Nanobody swaps against an EthD family reductase

The target is an EthD family reductase from Actinomycetota, possibly a single domain of it: MDSFKAISCWSAPRPGEVEEFERHYWEVHVPLAAAIPGTVSLTLTRTDEGLEGAPPSYYRVAETVFESREALAAAMRTPQWAALRADAAVMHERFGVTLANGLGTPRPVELSAGG

The starting nanobody, numbered sequentially along its chain: EVQLVESGGGLVQAGDSLRLSCTASGRTFGLLVFAWFRQAPGKEREFVSVILPRYGATDYADSVRGRFSISADSAKNTVYLQMNSLKPEDTAVYYCAVFNPRDALKGASRDSFAHWGQGTQVTVSS

Backbone model:
């Protein structure tokens, strides 16, 4: 049974709104994301810098691993999913942030052991 | 523990309106997320509407957008679903669901802890 990953990337809030965005994100959005059934893991990253001196392409990234593609489909039919979608719209309206997302099957690559 | 009392269902004619109520007790109302779902005979339960009362955020299934309106009265710990311009296709048992998203972060089961009401029948005749 193959796990299935959702990757969600938020753009940066307006410069004067970062502190309030972070408060909302941790107090409201993250609990809603954590409540989604059928998840294996939830990993959150704030990108503080871009590669090779470039500015970062995203501000807040969430990676949610589901038990399967079917688990994600089932999760999309729950009250928890509906609430998360409703809050995503609030974040867009309040902070001017946009969401980019993608779904896929993660495929680990075996690396040489160092020792 | 959250307890839910649903009311307001009934038999109406196409074009009529009904208002469903869902009253919660036990936990802090503003931390709760409320949703309405419905299940027609022979069909899977489907999403109707959701509200995050603390922030006033709402959403609707496309099939009811513009006809149904969800609202909350925090003083009464009650969520309403105003259903206007009812159609025979709206015939279903309507269920209120509630959950506290913070439960997932405090060591609660990661299985859905949505509490469901008993359901209230809405029948729309042509």
């Amino acid at each position: 049974m193959d796990s299935f990953k959702a990757i969600s990337c938020w753009s940066a809030p307006r410069p004067g709104e970062v502190e309030e965005f972070e408060r909302h994100y941790w107090e409201v959005h993250v609990p809603l994301a954590a409540a989604i059934p059928g998840t294996v893991s939830l990993t959150l990253t704030r990108t503080d810098e871009g590669l090779e001196g470039a500015p970062p392409s995203y501000y807040r990234v969430a990676e949610t691993v589901f038990e399967s593609r079917e688990a994600l489909a089932a999760a999309m039919r729950t009250p928890q999913w509906a609430a998360l979608r409703a809050d995503a719209a609030v974040m867009h309206e309040r902070f001017g942030v946009t969401l980019a997302n993608g779904l896929g099957t993660p495929r680990p690559v075996e690396l040489s052991a160092g020792g | 523990e959250v307890q839910l009392v649903e009311s307001g269902g009934g038999l109406v004619q196409a074009g009529d309106s009904l208002r469903l109520s869902c009253t919660a007790s036990g936990r802090t109302f503003g931390l709760l997320v409320f949703a309405w779902f419905r299940q027609a005979p022979g069909k899977e339960r489907e999403f109707v509407s959701v509200i995050l009362p603390r922030y006033g955020a709402t959403d609707y299934a496309d099939s009811v957008r513009g006809r149904f309106s969800i609202s909350a009265d925090s003083a009464k710990n009650t969520v309403y679903l105003q259903m206007n311009s009812l159609k025979p296709e709206d015939t279903a048992v309507y269920y209120c669901a509630v959950f506290n998203p913070r439960d997932a972060l405090k060591g609660a089961s990661r299985d859905s802890f949505a509490h469901w009401g008993q359901g209230t029948q809405v029948t729309v005749s042509s």

Every structure and outcome here is computed, and none is measured.

Round 1. The starting nanobody is our template, and we swap p.Pro101Gly and p.Arg110Leu in CDR3. Pro101 rests on target Pro31 and Leu32, while Arg110 hydrogen-bonds to target Thr39. The variant comes out behind in the prediction. Glycine only grazes Pro31, and leucine gives up the hydrogen bonds for a faint touch on target Ala34 and Ala35. Either loss could be responsible.

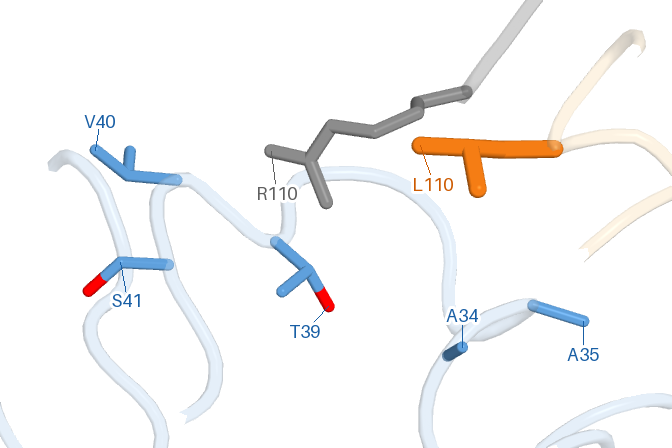
p.Arg110Leu near target Ala34, Ala35 and Thr39, with the old side chain gray, the new one orange and target residues blue. Each close-up shows one of several predicted models, with close polar atoms joined by dashes; some don't hold up in repeat predictions, and the text doesn't count them.

Round 2. Next come p.Tyr55Glu, p.Pro101Asn and p.Ala104Trp. The old residues meet target Val28, Pro31 with Leu32, and Ala34 with Ala35, respectively. Predicted affinity falls. Glutamate keeps Val28, asparagine holds only Pro31, and tryptophan covers Pro31 and Ala35. Binder Arg102 loses its hydrogen bond to the target's Glu27 backbone. This nonpolar patch may suit neither polar groups nor extra bulk.

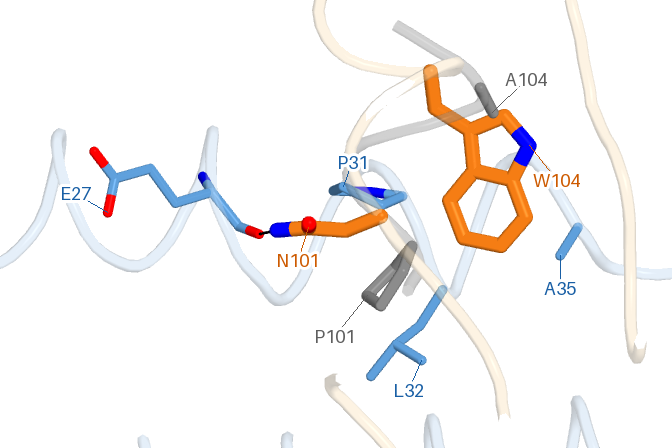
p.Ala104Trp and p.Pro101Asn beside target Pro31, Leu32 and Ala35.

Round 3. With p.Ala104Leu and p.Arg110Pro, we replace the residues touching target Ala34 and Ala35, and Thr39. The prediction puts this pair behind. Leucine keeps both alanines, but proline makes no lasting contact. It cannot donate hydrogen bonds and restricts the loop, which may explain the drop.

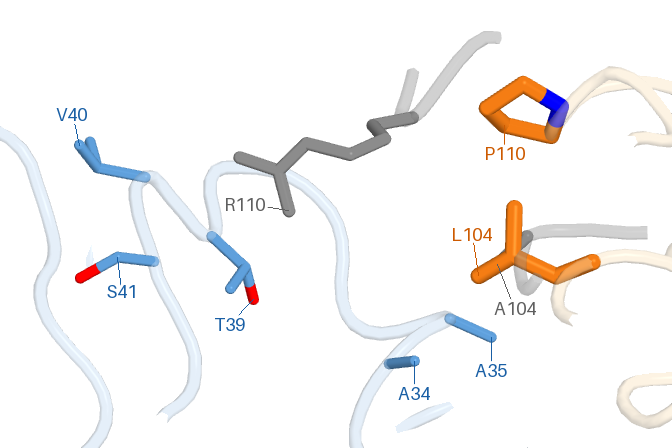
p.Ala104Leu and p.Arg110Pro near target Ala34, Ala35 and Thr39.

Round 4. Binder Phe99 spans target Leu32, Ala35, Pro79, Gln80 and Ala83, and Ala104 sits on Ala34 and Ala35. We try p.Phe99Glu and p.Ala104Ile, and predicted affinity falls. The nanobody shifts, taking glutamate to target Ala86 and isoleucine to Arg85. A charge is probably a poor substitute for a ring on this largely nonpolar surface.

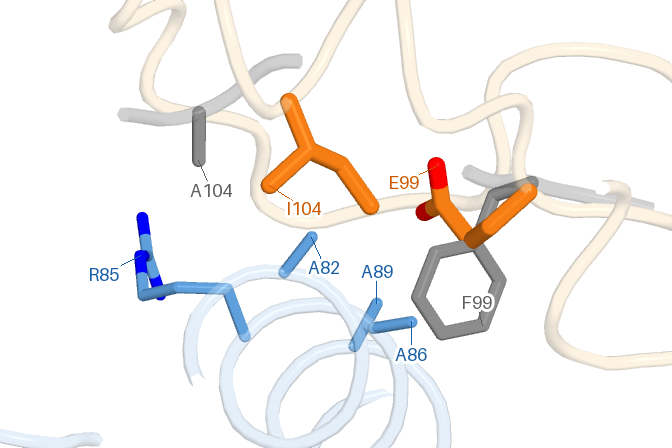
p.Phe99Glu and p.Ala104Ile by target Arg85 and Ala86.

Round 5. We combine p.Val50Asn and p.Leu52Ile in CDR2 with p.Arg102Gly. Val50 touches target Ala82 and Ala83, Leu52 touches Ala83, and Arg102 meets Glu27 and Pro31. This design comes out far behind in the prediction. Asparagine hydrogen-bonds to the Ala82 backbone but leaves Ala83, while isoleucine and glycine hardly reach the target. Lost packing seems to outweigh the new bond.

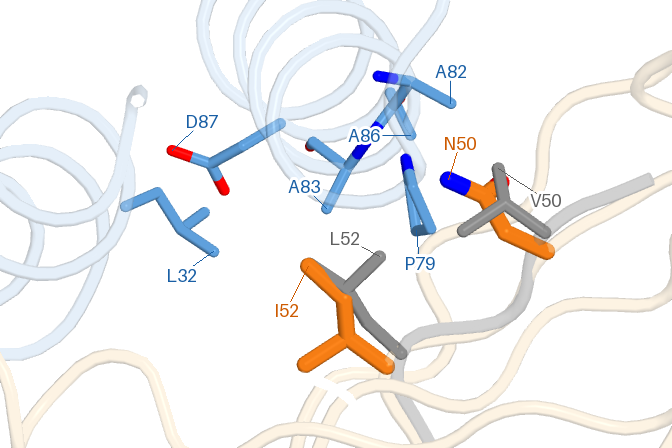
p.Val50Asn and p.Leu52Ile facing target Ala82 and Ala83.

Round 6. Now we take p.Leu105Phe, p.Arg110Leu and p.Ala114Gly. Leu105 lies on target Pro31 and Ala34, Arg110 bonds to Thr39, and Ala114 brushes Gln80. Down goes predicted affinity. Phenylalanine keeps leucine's partners, Leu110 finds target Pro79, and glycine loses touch. The hydrogen bonds to Thr39 and Glu27 disappear, a plausible cost.

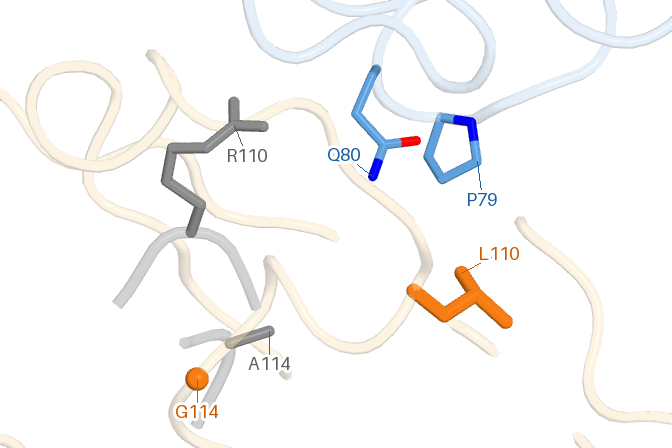
p.Arg110Leu and p.Ala114Gly near target Pro79 and Gln80.

Round 7. Binder Ala57 rests against target Ala86, and Ser112 skims Gln80. After p.Ala57Asp and p.Ser112Trp, predicted affinity falls steeply. Yet contact grows, with aspartate adding target Val90 and tryptophan settling onto Gln80. A carboxylate against nonpolar residues may be costly, as may a bulky ring in this loop.

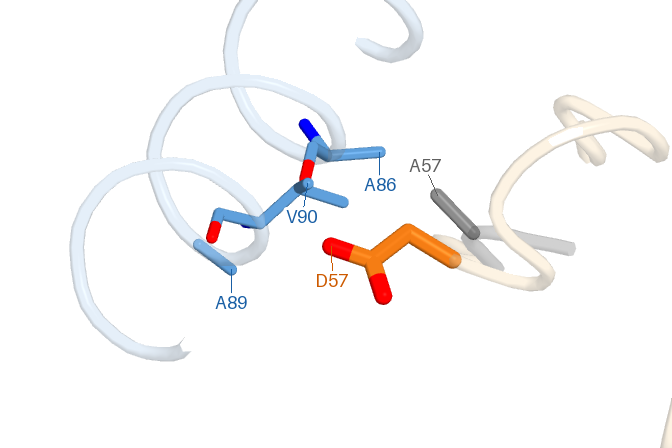
p.Ala57Asp against target Ala86 and Val90.

Round 8. The swaps p.Pro101Val and p.Ser112Ala alter the contacts with target Pro31, Leu32 and, marginally, Gln80. The result comes out behind in the prediction. Valine keeps proline's partners and alanine drifts clear, but binder Arg102 loses Glu27 and Ala104 loses Ala34. Perhaps proline's rigidity positions its neighbors.

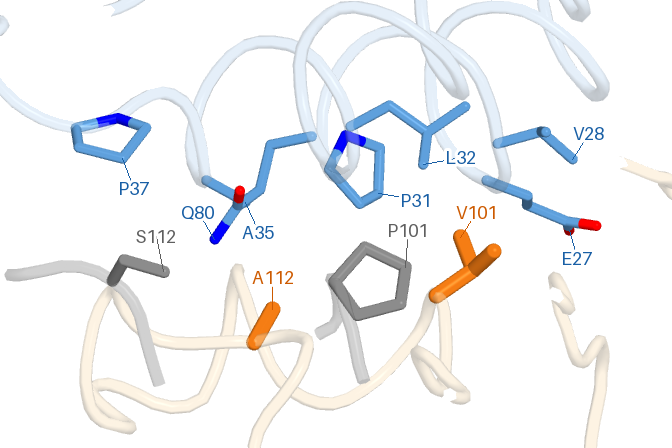
p.Pro101Val and p.Ser112Ala with target Pro31, Leu32 and Gln80.

Round 9. We try p.Thr58Arg and p.Asp111Val. Thr58 just reaches target Ala86, and Asp111 has no stable partner. Predicted affinity rises, and this becomes the template. Arginine remains peripheral, while valine packs against target Ala35 and its backbone hydrogen-bonds to Gln80. Removing the charge plausibly lets the loop settle closer, though the swaps are not tested separately.

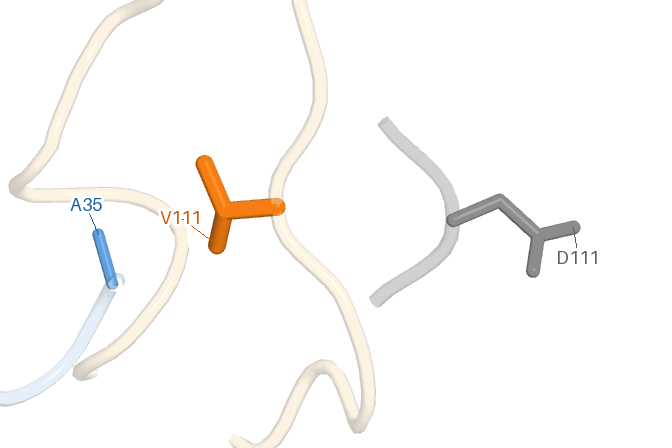
p.Asp111Val beside target Ala35.

Round 10. Here we make p.Ala57Leu and p.Asp59His. Ala57 touches target Ala86, while Asp59 touches Ala82 and forms a salt bridge with Arg85. The pair lands behind in the prediction. The binder shifts, placing leucine on target Val90 and histidine on Ala86. The broken salt bridge and added bulk are both suspects.

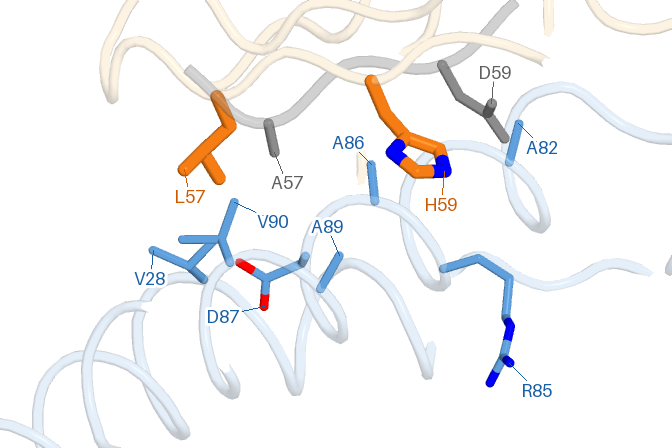
p.Ala57Leu and p.Asp59His near target Arg85, Ala86 and Val90.

Round 11. In the template, Leu52 contacts target Leu32 and Ala83, and Arg102 contacts Glu27 and Pro31. With p.Leu52Phe and p.Arg102His, predicted affinity falls sharply. Histidine preserves arginine's contacts, but phenylalanine trades Ala83 for target Val28. Binder Tyr55 loses target Arg94, and Val111 loses Ala35, suggesting that the new ring at 52 may disturb the fit.

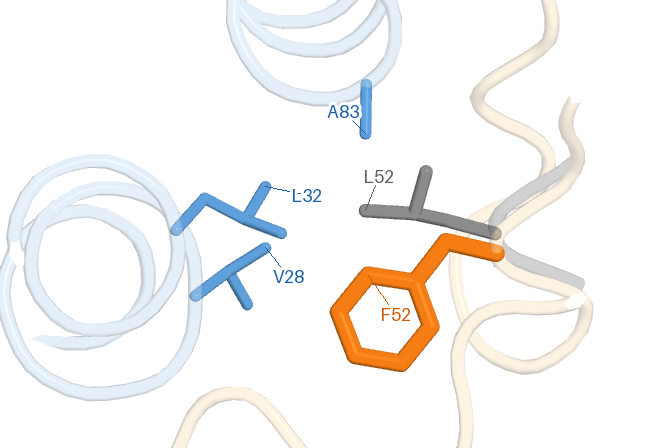
p.Leu52Phe among target Val28, Leu32 and Ala83.

Round 12. We introduce p.Asp59Glu, p.Leu105Phe and p.Val111Ala. The old residues meet target Ala82 with Arg85, Pro31, and Ala35 with Gln80, respectively. The prediction is about level, so the template stays. All those contacts survive, and phenylalanine adds target Ala34. Apparently either acid serves at 59, and alanine suffices at 111.

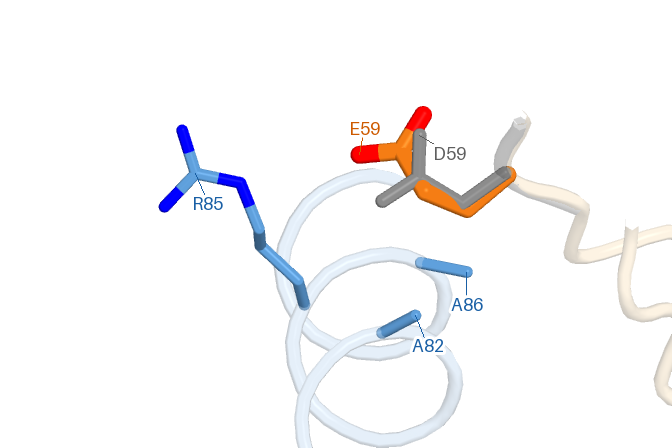
p.Asp59Glu beside target Ala82 and Arg85.

Round 13. This time p.Asp59Glu, at the salt bridge to target Arg85, accompanies p.Leu52Gly, at the contact with target Leu32 and Ala83. Predicted affinity falls. The bridge holds, but glycine touches nothing consistently, and binder Tyr55 leaves target His24 and Arg94. Since glutamate appeared tolerable last round, the missing leucine is the likelier cause.

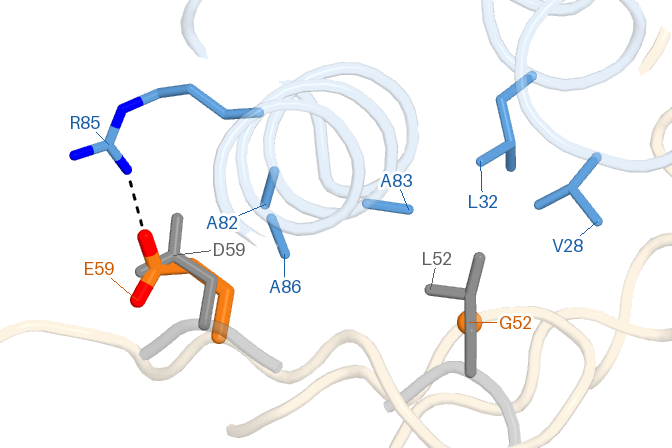
p.Asp59Glu and p.Leu52Gly with target Leu32, Ala83 and Arg85.

Round 14. Consider p.Ala57Val and p.Ser112His, where alanine meets target Ala86 and serine grazes Gln80. They come out far behind in the prediction. Valine adds target Asp87 and Val90, histidine finds no steady partner, and binder Tyr55 again leaves His24 and Arg94. As in round 7, larger residues at these positions may crowd the fit.

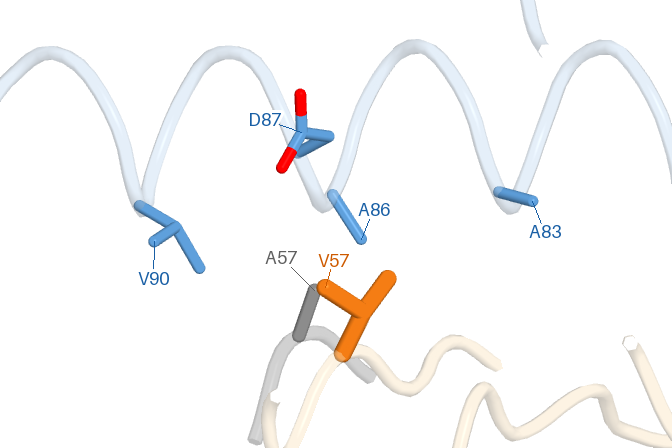
p.Ala57Val against target Ala86, Asp87 and Val90.

Round 15. We apply p.Arg58Thr, p.Asn100Asp and p.Val111Asp. Arg58 brushes target Ala86, Asn100 has no regular contact, and Val111 engages target Ala35 and Gln80. Predicted affinity falls. Positions 58 and 100 stay peripheral, while Asp111 loses both partners and only skims target Pro37. This fits a preference for a nonpolar residue at 111, although the charge at 100 could contribute.

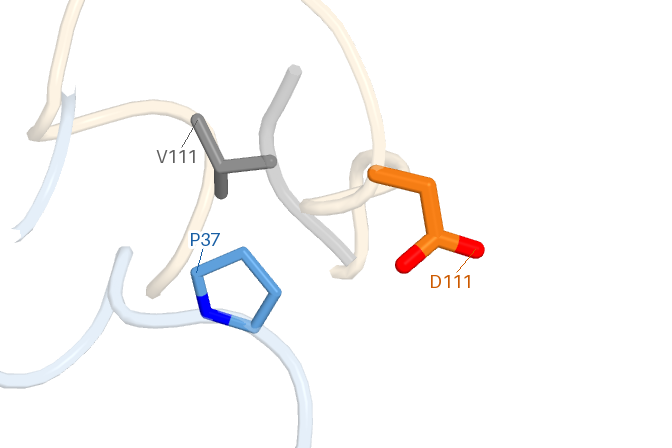
p.Val111Asp near target Pro37.

Round 16. The swaps are p.Leu52Ile, p.Tyr55Phe and p.Arg102Ser. Leu52 touches target Leu32 and Ala83; Tyr55 spans His24, Val28, Val90 and Arg94; Arg102 meets Glu27 and Pro31. Predicted affinity holds roughly steady, and we keep the template. Isoleucine retains Leu32, phenylalanine retains His24 and Val28, and serine loses the Glu27 bond. Gains elsewhere, including binder Arg110 bonding to target Thr39, may compensate.

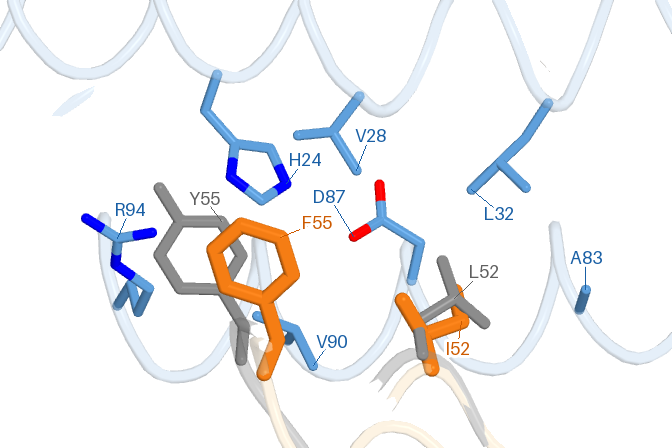
p.Tyr55Phe and p.Leu52Ile near target His24, Val28 and Leu32.

Round 17. We make p.Ala57Gly, p.Arg58Thr and p.Ser112Gly. Ala57 packs against target Ala86, Arg58 brushes it, and Ser112 brushes Gln80. The variant comes out ahead in the prediction and becomes the template. All the new residues touch only lightly, so their contacts don't explain the gain. Glycine may give the loops room or flexibility to settle.

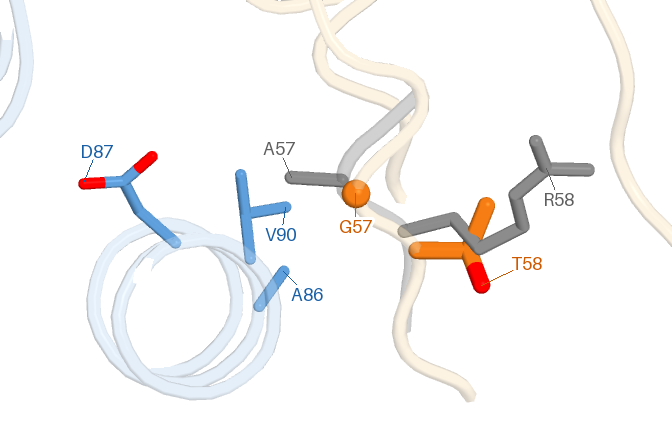
p.Ala57Gly and p.Arg58Thr by target Ala86 and Val90.

Round 18. We try p.Leu52Phe, p.Arg54Gly and p.Tyr55Phe. Leu52 meets target Leu32, Ala83 and Asp87, and Arg54 forms a salt bridge with Glu27. Tyr55 covers target His24, Val28 and Val90 and hydrogen-bonds to Arg94. Predicted affinity falls. The nanobody docks differently, with Phe52 trading Ala83 for Val28, glycine out of contact, and Phe55 moving to target Leu32, Pro79, Gln80 and Ala83. The lost polar links may have held CDR2 in place.

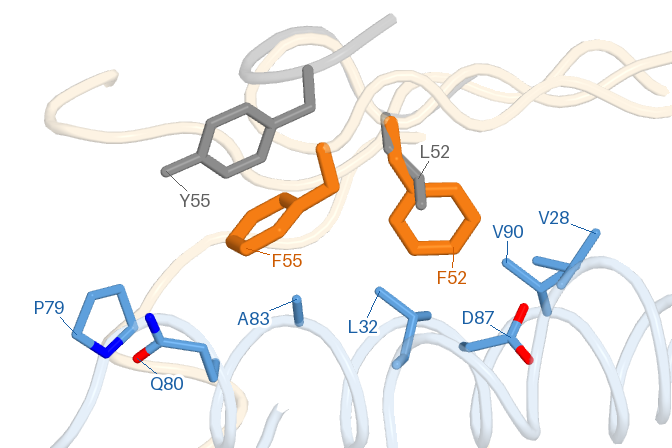
p.Tyr55Phe and p.Leu52Phe among target Val28, Leu32, Pro79 and Ala83.

The best design is therefore the round 17 template, carrying p.Ala57Gly, p.Asp111Val and p.Ser112Gly. It comes out far ahead of the start in the prediction, with a confidently modelled interface: EVQLVESGGGLVQAGDSLRLSCTASGRTFGLLVFAWFRQAPGKEREFVSVILPRYGGTDYADSVRGRFSISADSAKNTVYLQMNSLKPEDTAVYYCAVFNPRDALKGASRVGFAHWGQGTQVTVSS

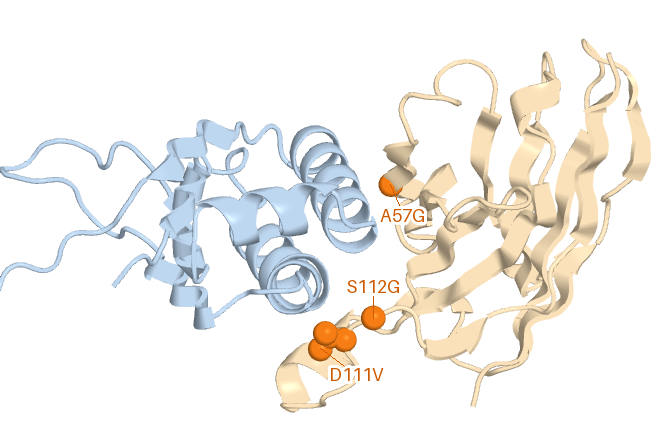
The final complex, with the target pale blue, the binder pale orange and side chains that differ from the start as orange spheres.

So what does this target want? The predictions favor nonpolar side chains on its helices. Binder Phe37, Phe47 and Phe113 gather on target Pro79. Binder Val50 and Leu52 cover target Ala83, and Phe99 meets target Ala35 and Gln80. Binder Pro101, Ala104 and Leu105 line the target's stretch from Pro31 to Ala35.

Around that core, the predictions favor matched polar partners: an acid at binder 59 for target Arg85, binder Arg54 for target Glu27, and binder Tyr55 for target Arg94. They also favor glycine at binder 57 and 112, and valine or alanine at 111, whose backbone bonds to target Gln80.

They disfavor bulk at binder 57, 104 and 112, acids at 57, 99 and 111, phenylalanine or glycine at 52, and replacing Pro101. Because every round combines swaps, these preferences are inferences from recurring patterns or from single mixed variants.